Student: The target is an SRPBCC family protein from the Terrabacteria group: MFIRITEKIEASPEVVWNAISDIQTHVEWMADASDIRITSEQTEGIGVTFDCDTKVGPLKTTDKMQITEWTPNQTLTIRHKGLVEGTGSFILEKNSDGKTLFIWEEKLDFPLLFGGRVTEFFAKPVLIKIWKKNLFRLKHLVETSERS

The starting minibinder is: SEEEVKARIRRLAAERDRKQAALLVEIAKVQKHDAENGGESSPKLPQAMIDALGEYSDAVINLGFAILELYALQ

Predicted complex (target, then binder):
């Protein structure tokens, strides 16, 4: 299953990058994330690992995360392993006005034992709603901090 | 026993089917709302749809583990 959503953020890619590269602050804008715990010695760059507690209604999971791409001001890619496996990328594109088009791409694989493509079909519209709200919260967080 | 596991599988499959139907109802409500409002997102997440997904996913997982249990008895 593949999800791609975008949001225009009225800030430069550098400002947006500073907000998303601090992994532990993701709980401030991700409505479905309840806790993030870094498990590696390093806190930045490729090879950072962390646990993420996720809640969707009564369903609670803990996923093991690893940063697999780290290109400052451009791309952050996270592989996640758990009940549902996948790869998520935050991609920052600089618009002609110097602001950011934030692109969130997520590829999820539901194991056949847990419904496979049938569960993916019903989960997709719900996840899109959750993640669009997450992007809106990120936009608000970043744009509010710019108005200091 | 094998017969107890088979009976539980039938019950869990029925529960999964009920949760799927409930989830479809909630998805349809949200899609209708979005179409009627030009696709504009509500300021609140549609919690009933999110809860229904969680309940459906839980029912699918419970059924999956029961099927694994039956397989292990063979």
């Amino acid at each position: 299953m593949f999800i791609r959503i975008t949001e225009k953020i009225e800030a430069s890619p550098e400002v947006v990058w500073n907000a998303i590269s601090d992994i532990q602050t993701h709980v401030e804008w991700m409505a479905d994330a309840s806790d993030i715990r870094i498990t590696s010695e390093q806190t930045e760059g490729i090879g950072v690992t962390f646990d993420c507690d996720t809640k969707v209604g009564p369903l609670k999971t803990t996923d093991k995360m690893q940063i697999t791409e780290w290109t400052p001001n451009q791309t952050l890619t996270i592989r996640h392993k758990g009940l549902v496996e996948g790869t998520g990328s935050f991609i920052l594109e600089k618009n002609s006005d110097g602001k950011t088009l934030f692109i969130w791409e997520e590829k999820l694989d539901f194991p056949l034992l847990f419904g496979g493509r049938v569960t993916e079909f019903f989960a997709k519209p719900v996840l899109i709603k959750i993640w669009k709200k997450n992007l809106f919260r990120l936009k608000h967080l970043v744009e509010t901090s710019e108005r200091s | 026993s094998e017969e107890e596991v088979k009976a539980r599988i039938r019950r869990l499959a029925a529960e999964r089917d009920r949760k799927q139907a409930a989830l479809l109802v909630e998805i349809a409500k949200v899609q209708k709302h979005d179409a009627e409002n030009g696709g504009e997102s509500s300021p609140k997440l549609p919690q009933a749809m999110i809860d229904a997904l969680g309940e459906y996913s839980d029912a699918v997982i419970n059924l999956g583990f029961a099927i694994l249990e039956l397989y292990a008895l063979q």

All structures and binding outcomes here are predictions, untested by experiment.

Binder Pro43 makes a backbone hydrogen bond to target Lys133, and binder Phe65 rests on target Phe114. With P43E+F65E, would the binder hold on more firmly?

Tutor: No, less firmly, the predictions say. No reliable bound arrangement emerges. A charge beside the target's aromatic ring may be unfavorable, but this mutant cannot separate the changes.

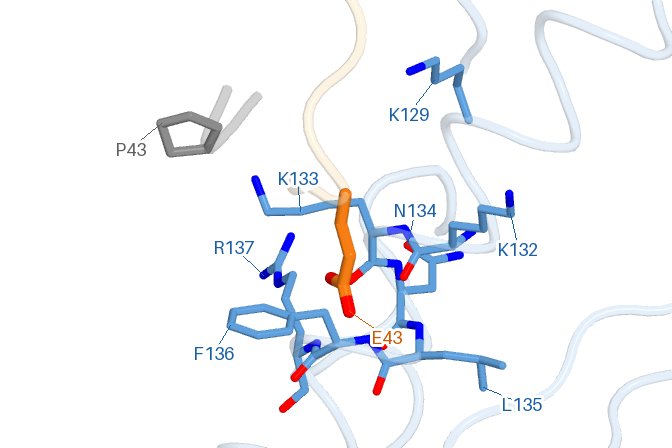
P43E overlaid on the parent's pose near target Lys133, with the old side chain gray, the new one orange and target residues blue. Dashes in these pictures mark polar contacts in a single prediction; the text follows the consensus of the predictions, so the two can differ.

Student: Binder Gln20 lies against target Phe122. Should Q20F count as a gain-of-binding mutant?

Tutor: No, it is predicted to lose binding. Its placement becomes uncertain, perhaps because the rigid ring cannot fit where glutamine does.

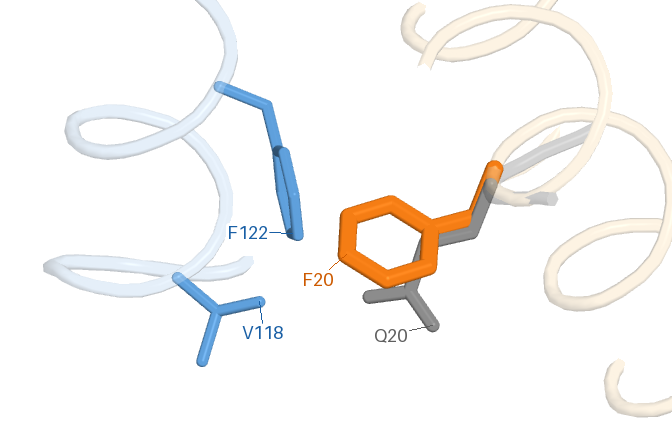
Q20F overlaid on the parent's pose near target Val118 and Phe122.

Student: Binder Asp58 has no consistent target contact. Could D58I cost some grip?

Tutor: No, the predicted grip tightens greatly. Isoleucine meets target Pro58 and Leu59, a nonpolar patch that probably suits it better than a charge. Binder Ser57 and Phe65 also gain contacts with target Phe114 and Leu113, respectively. This becomes the parent sequence, on which the next changes build.

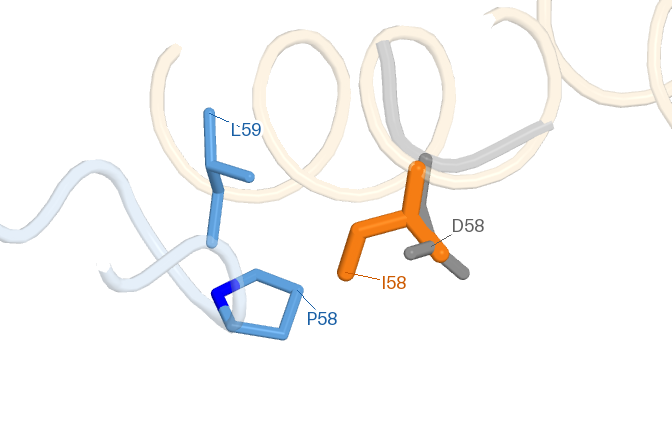
D58I beside target Pro58 and Leu59.

Student: Is P43E alone bad news, given that proline's backbone bond to target Lys133?

Tutor: No, it's neutral news for predicted binding. Glutamate only grazes that lysine, so the bond seems dispensable. That casts suspicion on F65E in the earlier pair, though the parent differs.

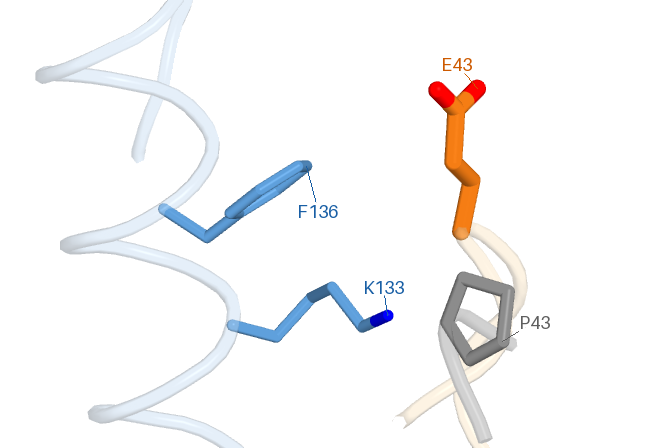
P43E near target Lys133 and Phe136.

Student: Binder Pro46 hardly reaches target Lys129. Is P46D likely to reinforce the interaction?

Tutor: Yes, reinforcement is predicted. Aspartate sits against that lysine and forms a salt bridge, apparently outweighing the contacts binder Pro43 and Leu45 lose with target Lys133. The parent sequence takes on P46D.

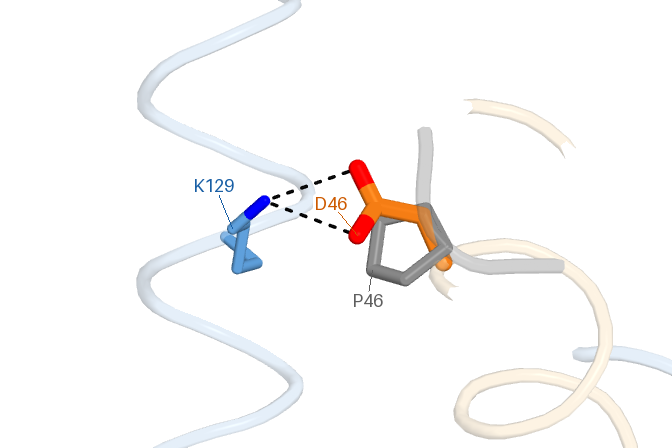
P46D beside target Lys129.

Student: Binder Leu24 leans on target Phe122. Would L24Q give a firmer hold?

Tutor: No, the modelled hold is about as firm as before. Glutamine touches the same ring, so leucine seems unnecessary, but the change is not kept.

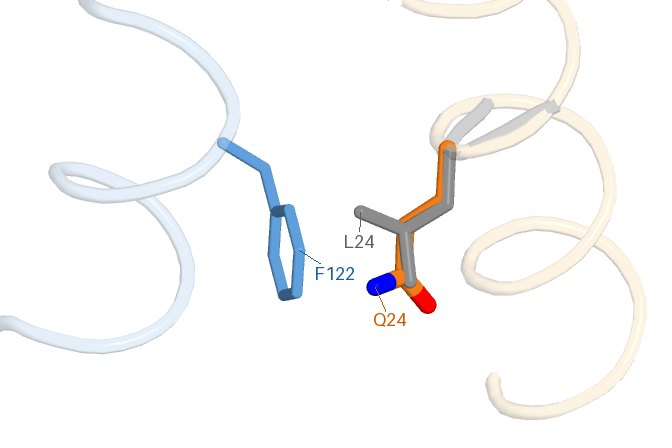
L24Q beside target Phe122.

Student: Binder Leu24 touches target Phe122, and binder Met49 contacts target Val126 and Lys129. Is L24A+M49K a gain-of-binding mutant?

Tutor: No, it loses a great deal of predicted binding, with no dependable bound structure. Plausibly the new lysine is repelled by target Lys129 and covers the valine poorly, although neither change is isolated here.

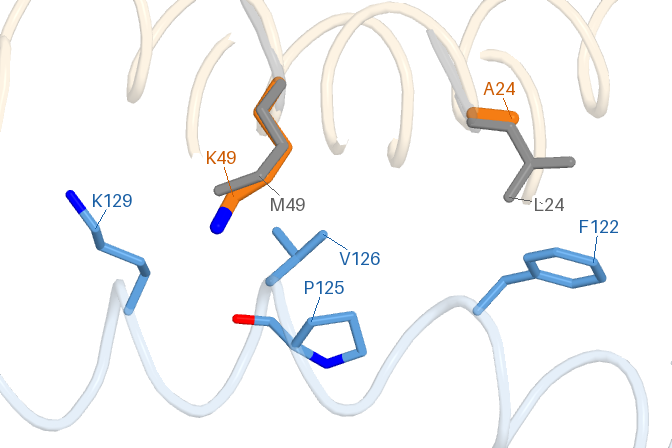
L24A+M49K overlaid on the parent's pose near target Phe122, Val126 and Lys129.

Student: Binder Val30 just brushes target Lys129. Could V30M loosen the grip?

Tutor: No, the computed grip stays much as before. Methionine makes fuller contact with the lysine, but this seems to add little, and valine stays.

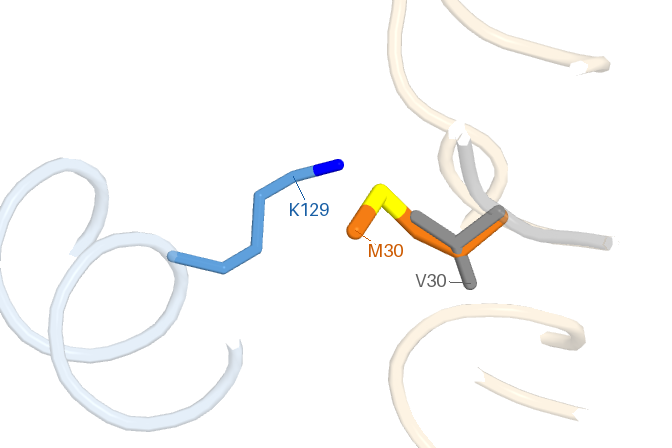
V30M beside target Lys129.

Student: Binder Leu24 rests on target Phe122, while binder Ser57 skims target Leu59. Frankly, is L24A+S57L bad news?

Tutor: No, good news: predicted binding rises, and both changes enter the parent sequence. Binder Ala24 scarcely reaches the ring, while binder Leu57 nestles against target Leu59 and Phe110. That added nonpolar contact is the likely cause, though S57L is never assessed alone. Tolerance of alanine here also points toward M49K in the earlier loss.

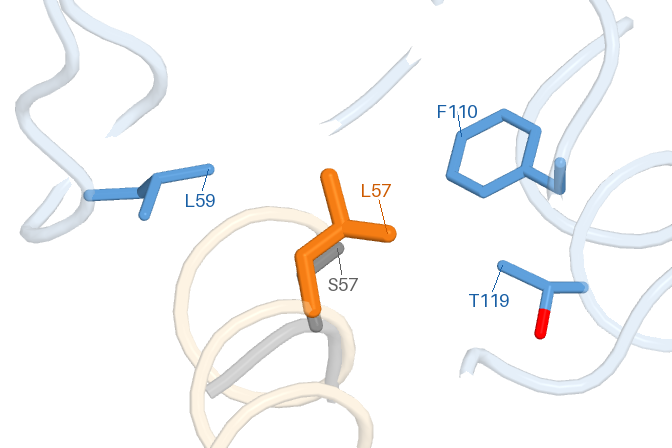
S57L among target Leu59, Phe110 and Thr119.

Student: Binder Gly54 lightly touches target Val56, Pro58 and Leu59. Is G54L likely to strengthen the interaction?

Tutor: No, it is predicted to undermine it severely. Leucine contacts target Val56, but binder Ile50 and Leu53 lose that residue, and binder Glu55 loses target Pro58. The bulk probably wedges the helix away. Binder Ile27 gains target Phe122 and binder Tyr56 hydrogen-bonds to target Thr119, without making up the loss.

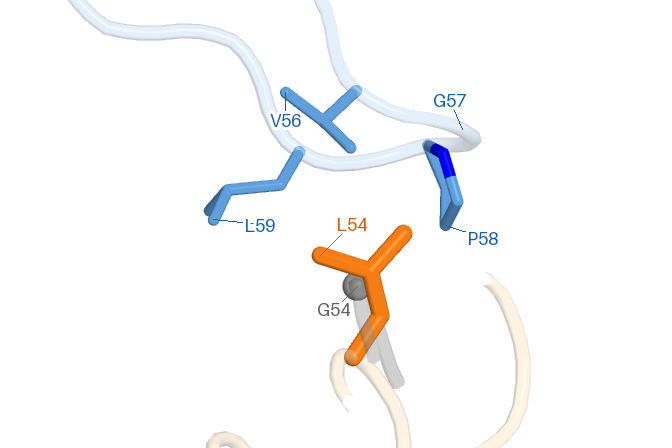
G54L beside target Val56, Gly57, Pro58 and Leu59.

Student: Binder Ile61 contacts target Leu83, and binder Gly64 grazes target Leu113 and Phe114. Would I61N+G64D hold more firmly?

Tutor: No, a weaker hold is expected. Asparagine contacts target Phe114 instead of Leu83, while aspartate touches target Leu113 and hydrogen-bonds to the Phe114 backbone. Binder Ile67 loses target Leu113, and binder Ile27 and Tyr56 gain the same contacts as with G54L. Burying polar groups on this oily surface probably costs more than the bonds repay, though either change could be responsible.

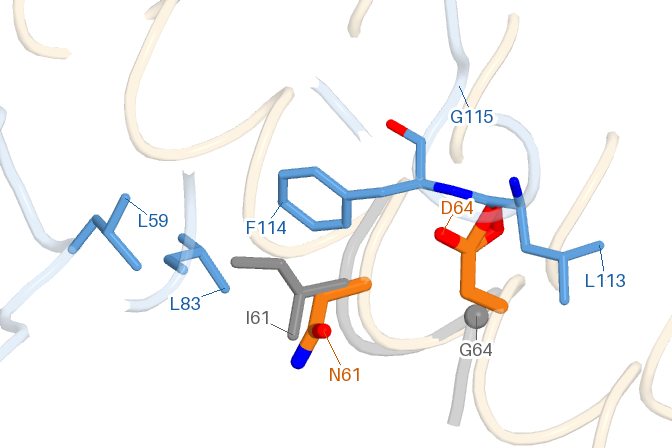
I61N+G64D near target Leu83, Leu113 and Phe114.

Student: Binder Ile58 covers target Pro58 and Leu59. Should I58V count as a gain?

Tutor: No, predicted binding is about level. Valine retains only target Leu59, which apparently suffices. The parent sequence stands.

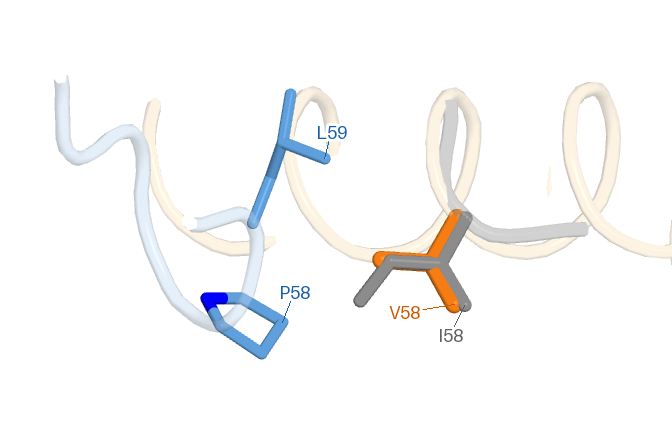
I58V beside target Pro58 and Leu59.

Student: Binder Leu53 sits among target Val56, Ala123 and Val126. Could L53F cost some grip?

Tutor: No, the modelled grip holds steady. Phenylalanine keeps those partners and adds target Leu127, and the contacts don't explain why this brings no benefit. Leucine stays.

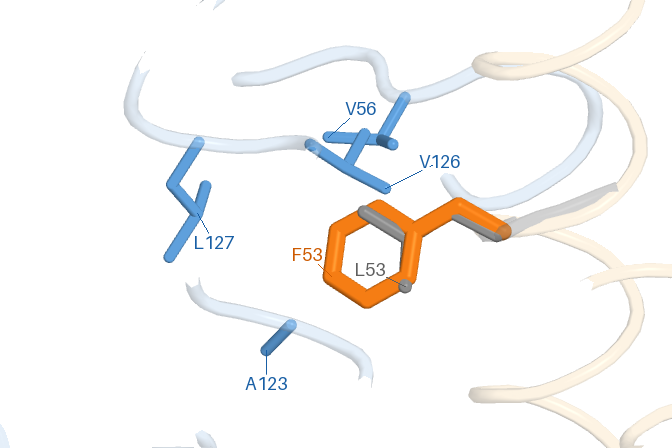
L53F among target Val56, Ala123, Val126 and Leu127.

Student: Returning to binder Ile58, on target Pro58 and Leu59, is I58L bad news?

Tutor: No, the prediction is neutral. Leucine keeps both contacts, suggesting that nonpolar character matters more here than exact shape. Isoleucine remains.

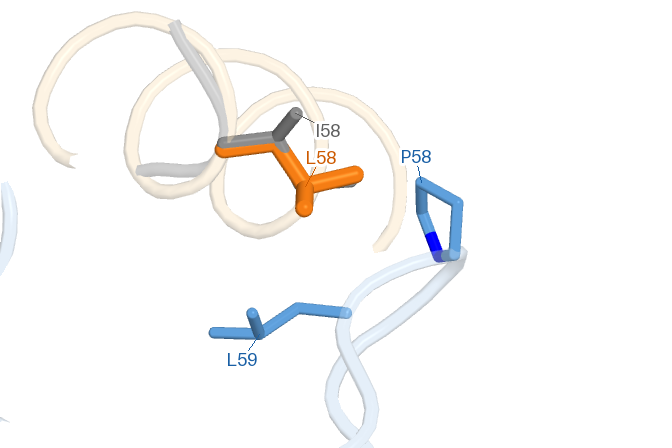
I58L beside target Pro58 and Leu59.

Student: Binder Glu55 lies against target Pro58. Is E55K likely to reinforce the interaction?

Tutor: No, it is expected to leave it as is. Lysine also touches the proline, probably through its carbon chain, so the sign of the charge seems unimportant. Glutamate is retained.

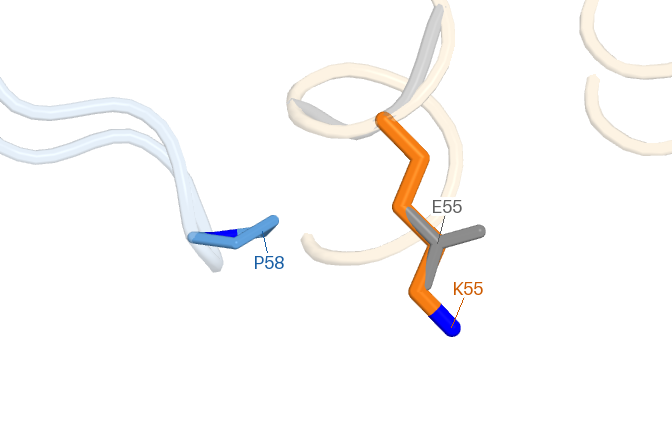
E55K beside target Pro58.

Student: Binder Leu53 contacts target Val56, Ala123 and Val126, and binder Ile67 contacts target Leu113. Would L53A+I67L hold more firmly?

Tutor: No, about as firmly in the predictions, and neither is kept. Alanine retains only target Val126, while the new leucine still meets target Leu113. The contacts don't explain why the smaller side chain is tolerated, and the changes could offset each other.

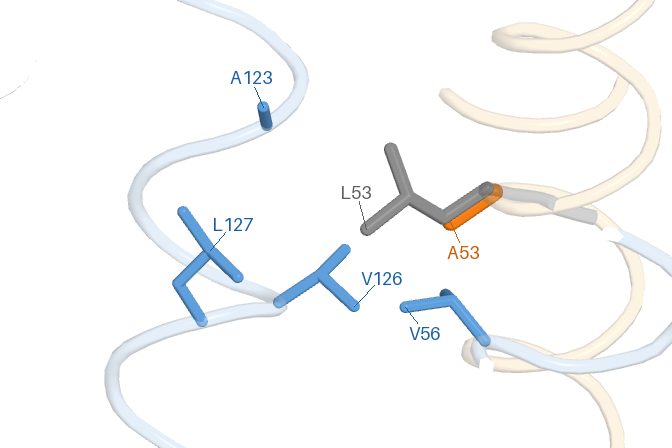
L53A among target Val56, Ala123, Val126 and Leu127.

Student: Ser41, in the binder's loop, hydrogen-bonds to target Lys129. Is S41G a gain-of-binding mutant?

Tutor: No, computed binding hardly moves, so serine stays. Glycine gives up the bond, perhaps cheaply because binder Asp34 and Asp46 already pair with that lysine.

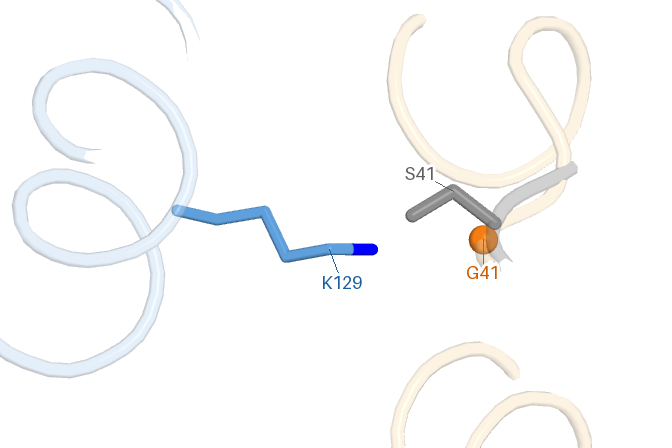
S41G near target Lys129.

Student: Binder Ser41 has that bond to target Lys129, and binder Leu68 rests on target Leu113. Could S41T+L68I weaken the grip?

Tutor: No, the predicted grip is much the same. Threonine only skims the lysine, again suggesting a dispensable bond, and isoleucine preserves the nonpolar contact. Neither is carried forward.

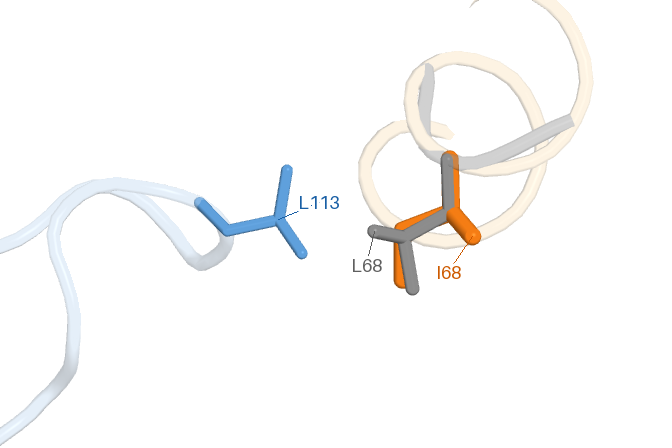
L68I beside target Leu113.

Student: Which design comes out best overall?

Tutor: The one carrying L24A+P46D+S57L+I58 in place of Asp58, with a confidently modelled interface and far better predicted binding than the start: SEEEVKARIRRLAAERDRKQAALAVEIAKVQKHDAENGGESSPKLDQAMIDALGEYLIAVINLGFAILELYALQ

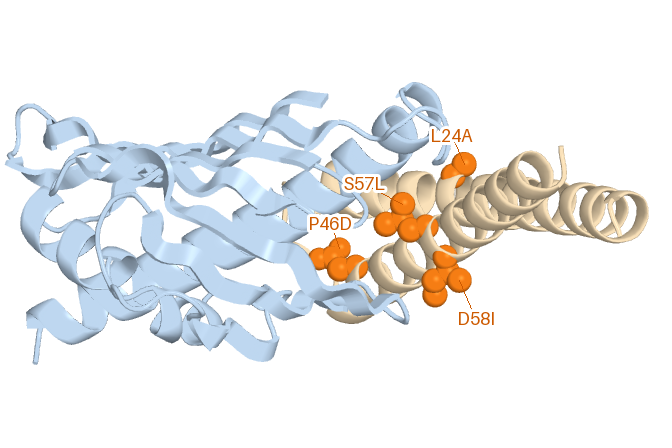
The final complex, with the target pale blue, the binder pale orange and the side chains changed by L24A+P46D+S57L+D58I as orange spheres.

Student: What does this target want from a binder?

Tutor: The predictions favor a nonpolar face on the binder's second helix. That means isoleucine, leucine or valine at 58 by target Pro58 and Leu59, and probably leucine at 57 against target Leu59 and Phe110. They also favor aspartate at binder position 46, facing target Lys129. Paired changes suggest, less certainly, keeping binder Met49, Ile61 and Phe65 nonpolar.

The predictions disfavor replacing binder Gly54 with bulky leucine or binder Gln20 with phenylalanine, and probably disfavor lysine at 49 or acidic groups facing target Leu113 and Phe114. Binder positions 24, 30, 41, 43, 53, 55, 67 and 68 appear tolerant of the changes tried, and extra contact alone does not ensure better predicted binding.